User: The target is an anti-sigma-factor antagonist from Kosmotoga.

Target sequence: MFSFKVVDEKFAIISVEERSRITGKIPAEFKKWFESKKLDTYKAVILDGRNIEFVDSMGIASFISLYKILSQKNIPFAVCGLNSEVRNLFKLLKLDKIFVMDCNSPEDFIKNLGDDSHD

Starting minibinder: QRRAARRRVRRYAKAFIKALRGGGDPGPYMIYFSYAAMEVPEDDELLDLWSQIDEALRGLTDDDESIERVIDLAEEFLALAEARSREQ

All structures and binding effects here are computed by a model rather than measured.

What does the binder replacement W50Y do?

Model: W50, in helix 3, hydrogen-bonds to target S57 and rests against M58. Tyrosine brings a predicted gain, and this mutant becomes the parent sequence. Y50 still touches target M58 but now hydrogen-bonds to its backbone, which may anchor the smaller ring better.

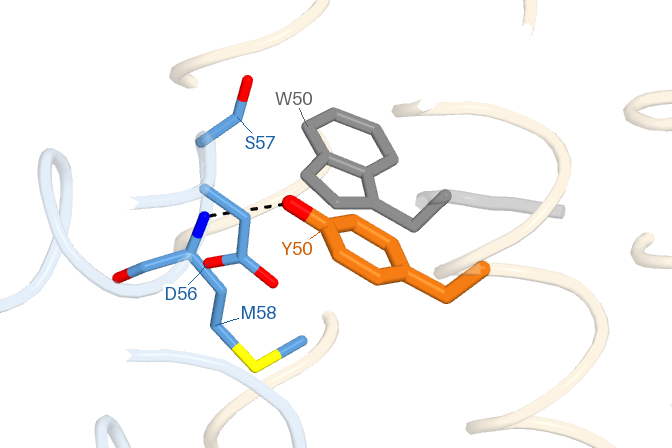
W50Y near target S57 and M58, with the old side chain gray, the new one orange and target residues blue. In every panel, a dashed line is a polar contact in that particular model; only those that persist from model to model count as bonds in the text.

User: What about L47W with Y50H?

Model: L47, in helix 3, touches target G24 and M58, while Y50 bonds to the M58 backbone. The mutant is predicted to bind more weakly. W47 meets target K25 and M58, and H50 meets S57 and M58 without the backbone bond, a plausible cost.

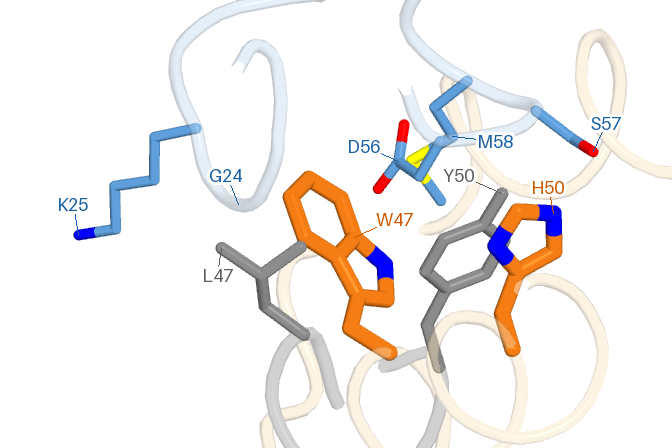
L47W and Y50H near target G24, K25 and M58.

User: And D44L with Y50R?

Model: D44, in helix 3, forms a salt bridge with target K25, and Y50 holds M58. The predicted loss is large. The model cannot place this binder reliably, so contacts offer no explanation.

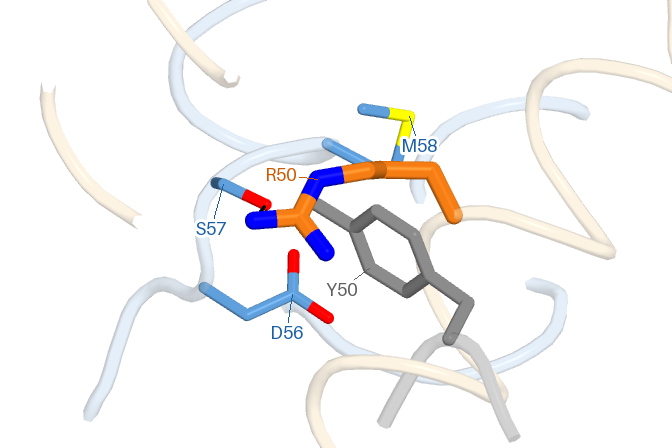
Y50R beside target D56, S57 and M58.

User: How does I31A with Y50F fare?

Model: I31, in helix 2, leans on target I60, and Y50 bonds to M58. This mutant is far less likely to bind, by the model. Its placement is uncertain, though losing both hydrophobic bulk and the tyrosine hydroxyl could matter.

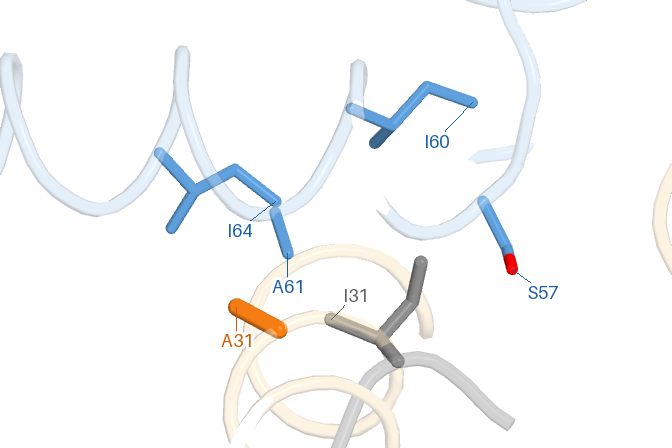
I31A near target I60, A61 and I64.

User: What happens with G27I, Y35E and M38I?

Model: In helix 2, G27 has no stable contact, Y35 touches target A61 and S65, and M38 spans P27, K31, M58, A61 and S62. The trio is predicted to destabilize the complex. I27 reaches target L93 and E35 pairs with K68, but I38 trades P27 for A28, and binder I31 and S34 lose contacts. Branched isoleucine may fit less well than flexible methionine, though its effect is not isolated.

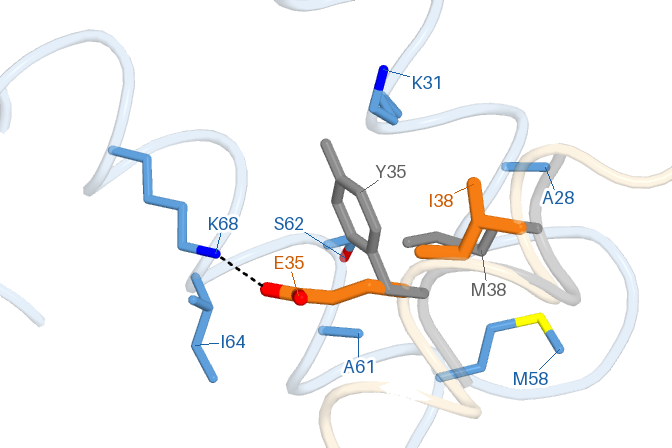
M38I and Y35E near target M58, A61 and K68.

User: What about G27Y, E42D and D64R?

Model: G27, loop residue E42 and helix 4 residue D64 all lack lasting target contacts. The mutant is superior by the score and becomes the parent sequence. Only Y27 gains a partner, target L93. Covering that hydrophobic side chain may help, but the other replacements could contribute.

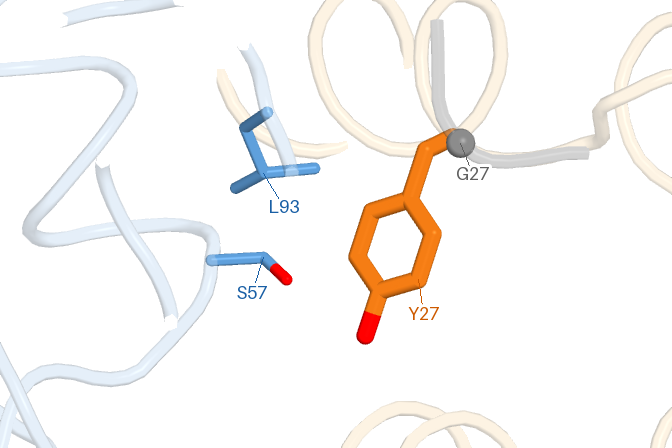
G27Y with target S57 and L93.

User: And M38L, L47S and Y50V?

Model: M38 fills the patch around target P27 and A61, L47 touches G24, and Y50 bonds to M58. Binding is predicted to be much weaker. L38 keeps the same partners, but S47 only grazes the target and V50 lacks the backbone bond, suggesting that the smaller helix 3 residues are the problem.

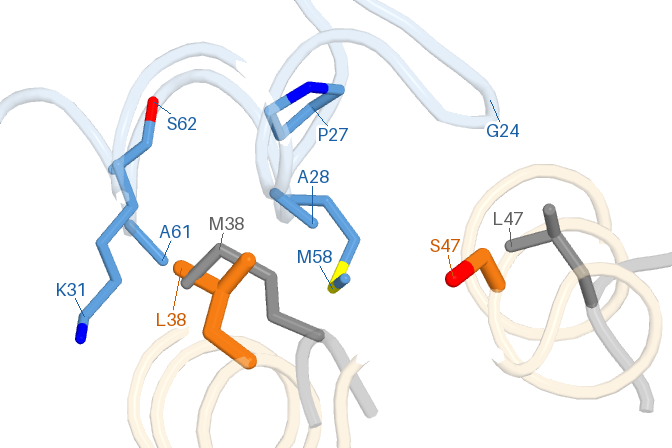
M38L and L47S near target G24, P27, M58 and A61.

User: What do R8E and Y35E do?

Model: R8, in helix 1, has no regular target partner, while Y35 lies against target A61 and I64. The pair is predicted to stabilize the complex, and both enter the parent sequence. E35 again forms a salt bridge with target K68. That pairing probably helps and may have been outweighed alongside G27I and M38I, although R8E also changes the overall charge.

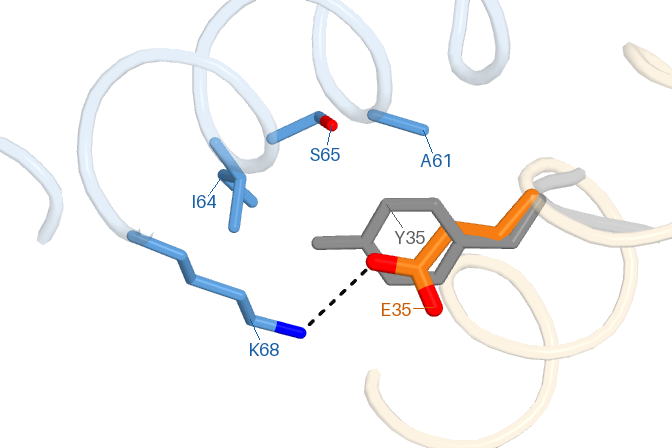
Y35E beside target A61, I64 and K68.

User: How about I31L, Y32D and E68Q?

Model: I31 touches target I60, while its neighbor Y32 and helix 4 residue E68 make no persistent contact. The prediction is essentially unchanged, so the parent sequence stays. L31 also meets target I60, suggesting that either aliphatic side chain serves.

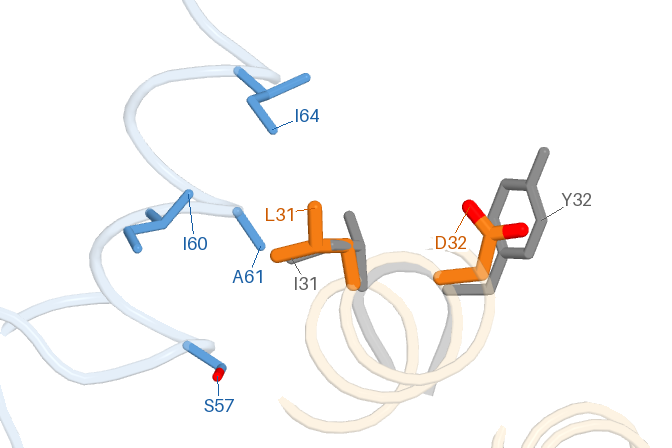
I31L and Y32D near target I60 and I64.

User: And Y27S with S34A?

Model: Y27 covers target L93, and S34, also in helix 2, sits against S57 and M58. The mutant is far inferior by the score. S27 hardly reaches target L93, A34 retains only S57, and binder Y50 shifts its hydrogen bond from target M58 to S57. Reduced packing and that shift may both contribute.

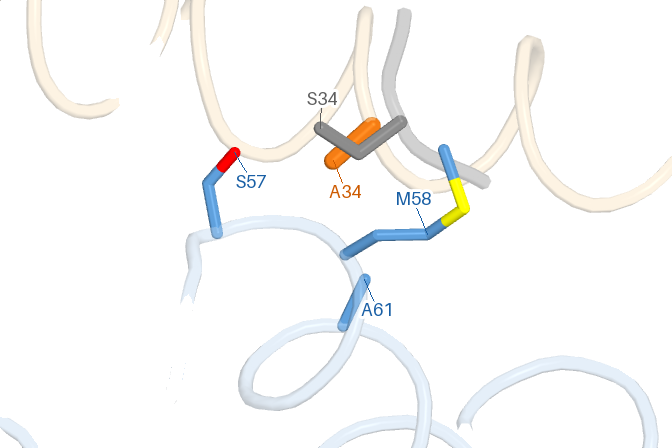
S34A beside target S57, M58 and A61.

User: What about D44E with Y50W?

Model: D44 pairs with target K25, and Y50 bonds to the M58 backbone. A large predicted loss follows. E44 makes no salt bridge and W50 bonds to target S57 instead, so two likely anchors disappear together.

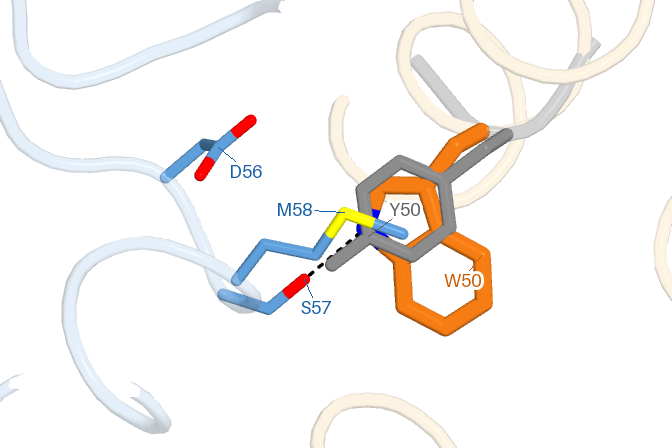
Y50W near target D56, S57 and M58.

User: What do Y12Q and P41S do?

Model: Neither Y12 in helix 1 nor P41 in a loop contacts the target consistently. The mutant is predicted to bind more tightly and becomes the parent sequence. S41 just brushes target K25, A28 and M58, and binder L47 regains contact with M58. Removing proline may let the loop settle, but these small changes do not clearly explain the gain.

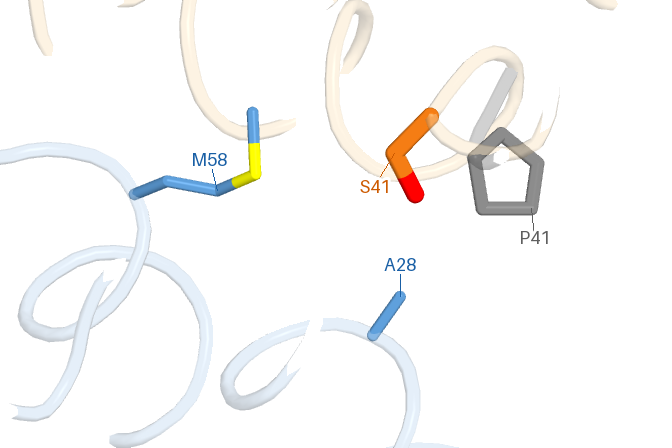
P41S near target A28 and M58.

User: And M30L with Y50G?

Model: M30, in helix 2, touches target S57, and Y50 holds M58. The pair is predicted to destabilize the complex greatly. L30 keeps its partner, but G50 loses its hold and binder L47 leaves target G24 and K25. The missing ring is the likelier cause.

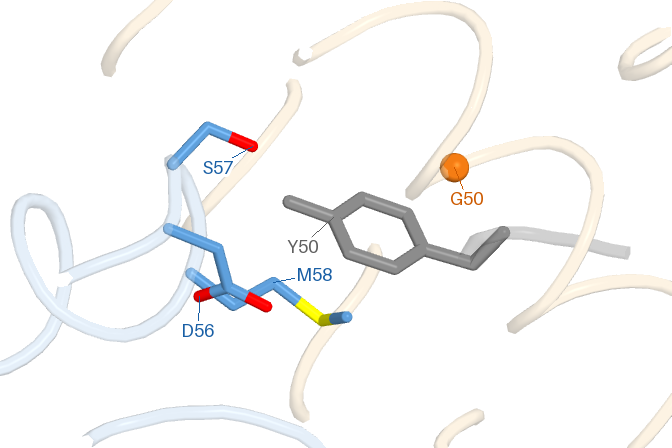
Y50G beside target D56, S57 and M58.

User: How does S34D with E35L fare?

Model: S34 adjoins target S57 and M58, while E35 touches A61 and pairs with K68. By the model, binding is much less likely. D34 hydrogen-bonds to target S57, but L35 keeps only A61, and binder I31 and L47 lose some packing. Burying a carboxylate and removing a salt bridge could each be costly.

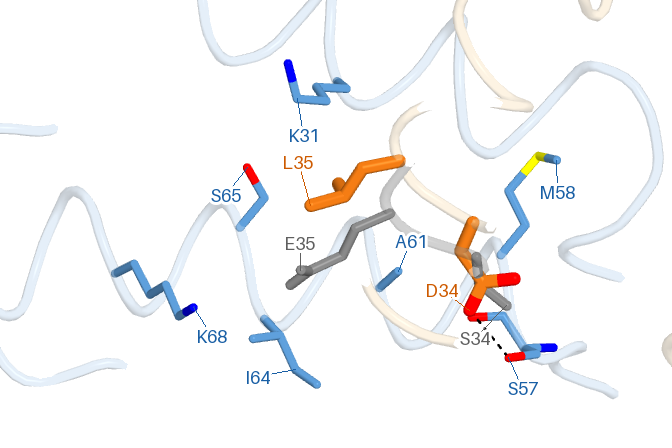
S34D and E35L near target S57, M58, A61 and K68.

User: What about E35D, A37R and L47I?

Model: E35 pairs with target K68, A37 in helix 2 grazes M58, and L47 covers G24, K25 and M58. The result is a large predicted loss. R37 rests on target M58, but D35 swaps the salt bridge for a hydrogen bond to S65, and I47 loses its contacts. Side-chain length and branching seem to matter even when charge or hydrophobicity is preserved.

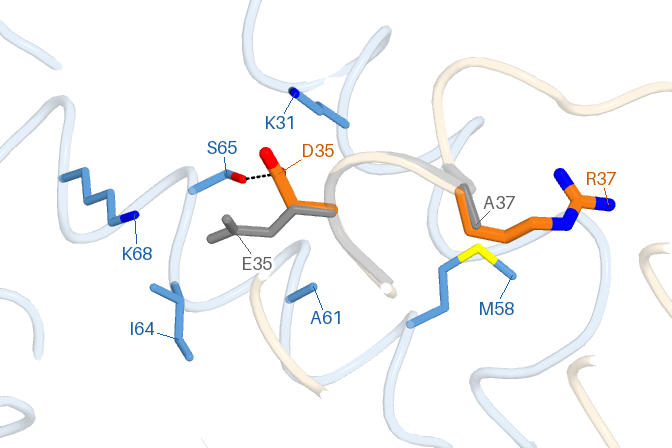
E35D and A37R near target M58, S65 and K68.

User: And S34F with L47Y?

Model: S34 and L47 both touch target M58, along with S57 and G24/K25 respectively. This mutant is predicted to bind far more weakly. Y47 bonds to the target G24 backbone, but neither ring keeps M58, and binder M30 and I31 lose their contacts. The added bulk may push the helices away from the target.

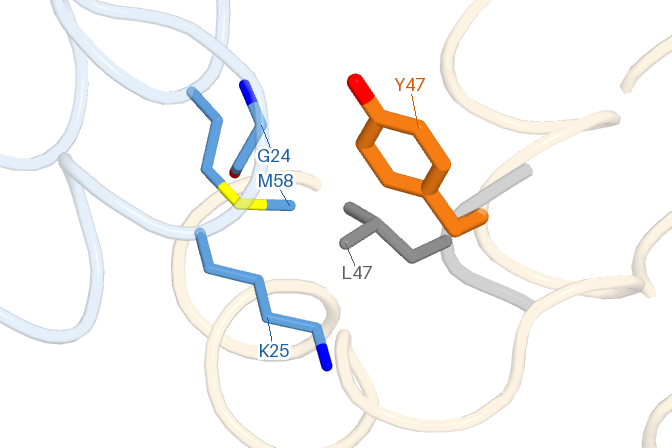
L47Y beside target G24, K25 and M58.

User: What happens with L47F and Y50H?

Model: L47 lies across target G24, K25 and M58, and Y50 bonds to the M58 backbone. By the score, the mutant is inferior. F47 keeps all three partners, whereas H50 touches target M58 without the hydrogen bond, again pointing to the tyrosine hydroxyl.

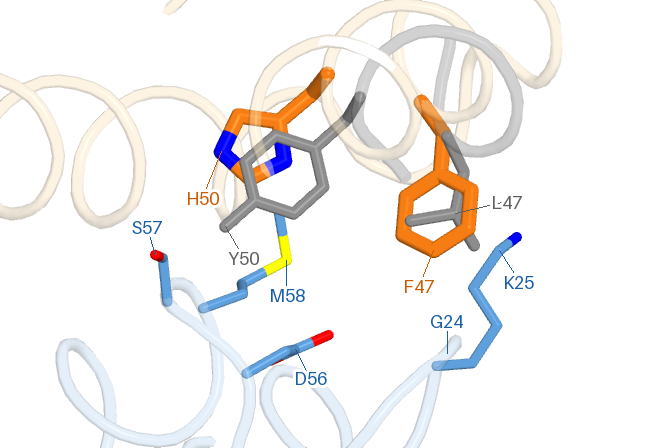
L47F and Y50H near target G24, K25 and M58.

User: What does D54E do alone?

Model: D54, in helix 3, hydrogen-bonds to target S57 and lies near the like-charged D56. Predicted binding is about the same, and the parent sequence keeps D54. E54 adds packing and a bond to the target S57 backbone, but remains near D56, where repulsion may limit any benefit.

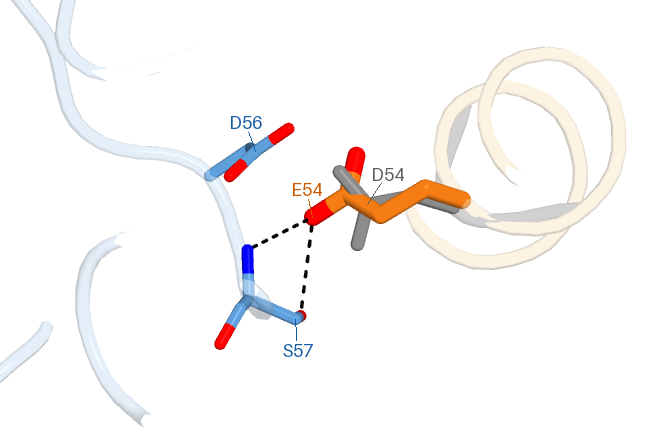
D54E beside target D56 and S57.

User: And D44E, Y50F and R58M?

Model: D44 pairs with target K25, Y50 bonds to M58, and binder R58 in helix 3 rests on target F54 while bonding to the V55 backbone. The predicted loss is large. E44 keeps the salt bridge here, but both backbone bonds vanish, and the new methionine only skims target S57 and L89. Those missing bonds are a likely cause.

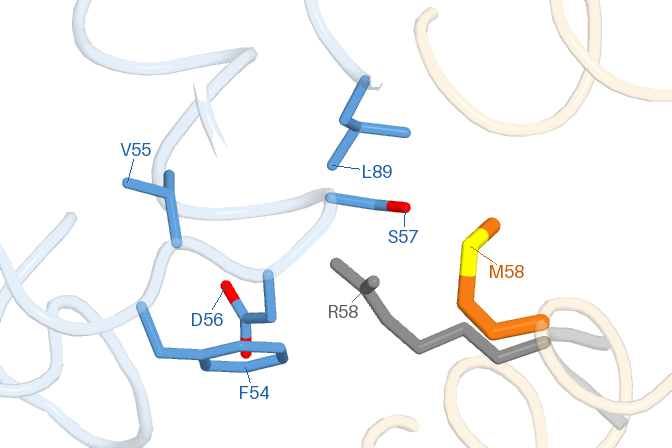
R58M near target F54, V55, S57 and L89.

User: Which design is best overall, and what does this target want?

Model: The best carries R8E, Y12Q, G27Y, Y35E, P41S, E42D, W50Y and D64R. It is far superior to the start by the score, with a confidently modelled interface.

Final sequence: QRRAARREVRRQAKAFIKALRGGGDPYPYMIYFSEAAMEVSDDDELLDLYSQIDEALRGLTDDRESIERVIDLAEEFLALAEARSREQ

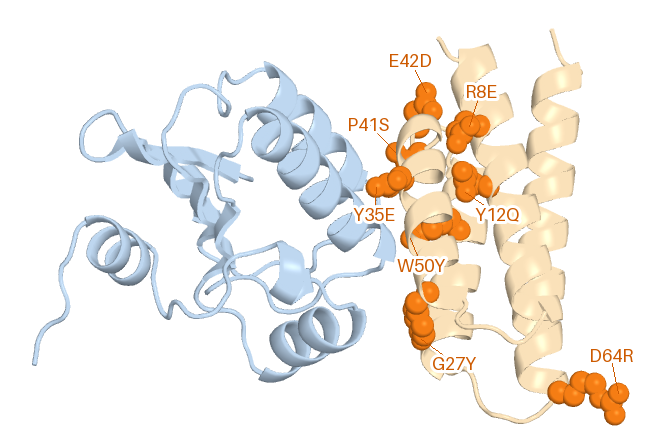
The final complex, with the target pale blue, the binder pale orange and side chains that differ from the start as orange spheres.

The predictions favor binder helices 2 and 3 gathered around target S57 and M58. Tyrosine suits position 50, supplying both packing and a bond to the target M58 backbone. Every mutant replacing it fares worse, though each carries other replacements too. Around it, the model favors a small serine at 34, flexible methionine at 38 and leucine at 47. M30 meets target S57, isoleucine or leucine at 31 meets I60, and an aromatic ring at 27 covers L93.

The favored polar contacts join binder E35, E39 and D44 to target K68, K31 and K25 respectively, binder R58 to the target V55 backbone, and either acidic residue at 54 to target S57. Judging from combined replacements, the predictions argue against bulk or charge at 34, shortening or neutralizing E35, small or beta-branched residues at 47, and losing the hydroxyl of Y50.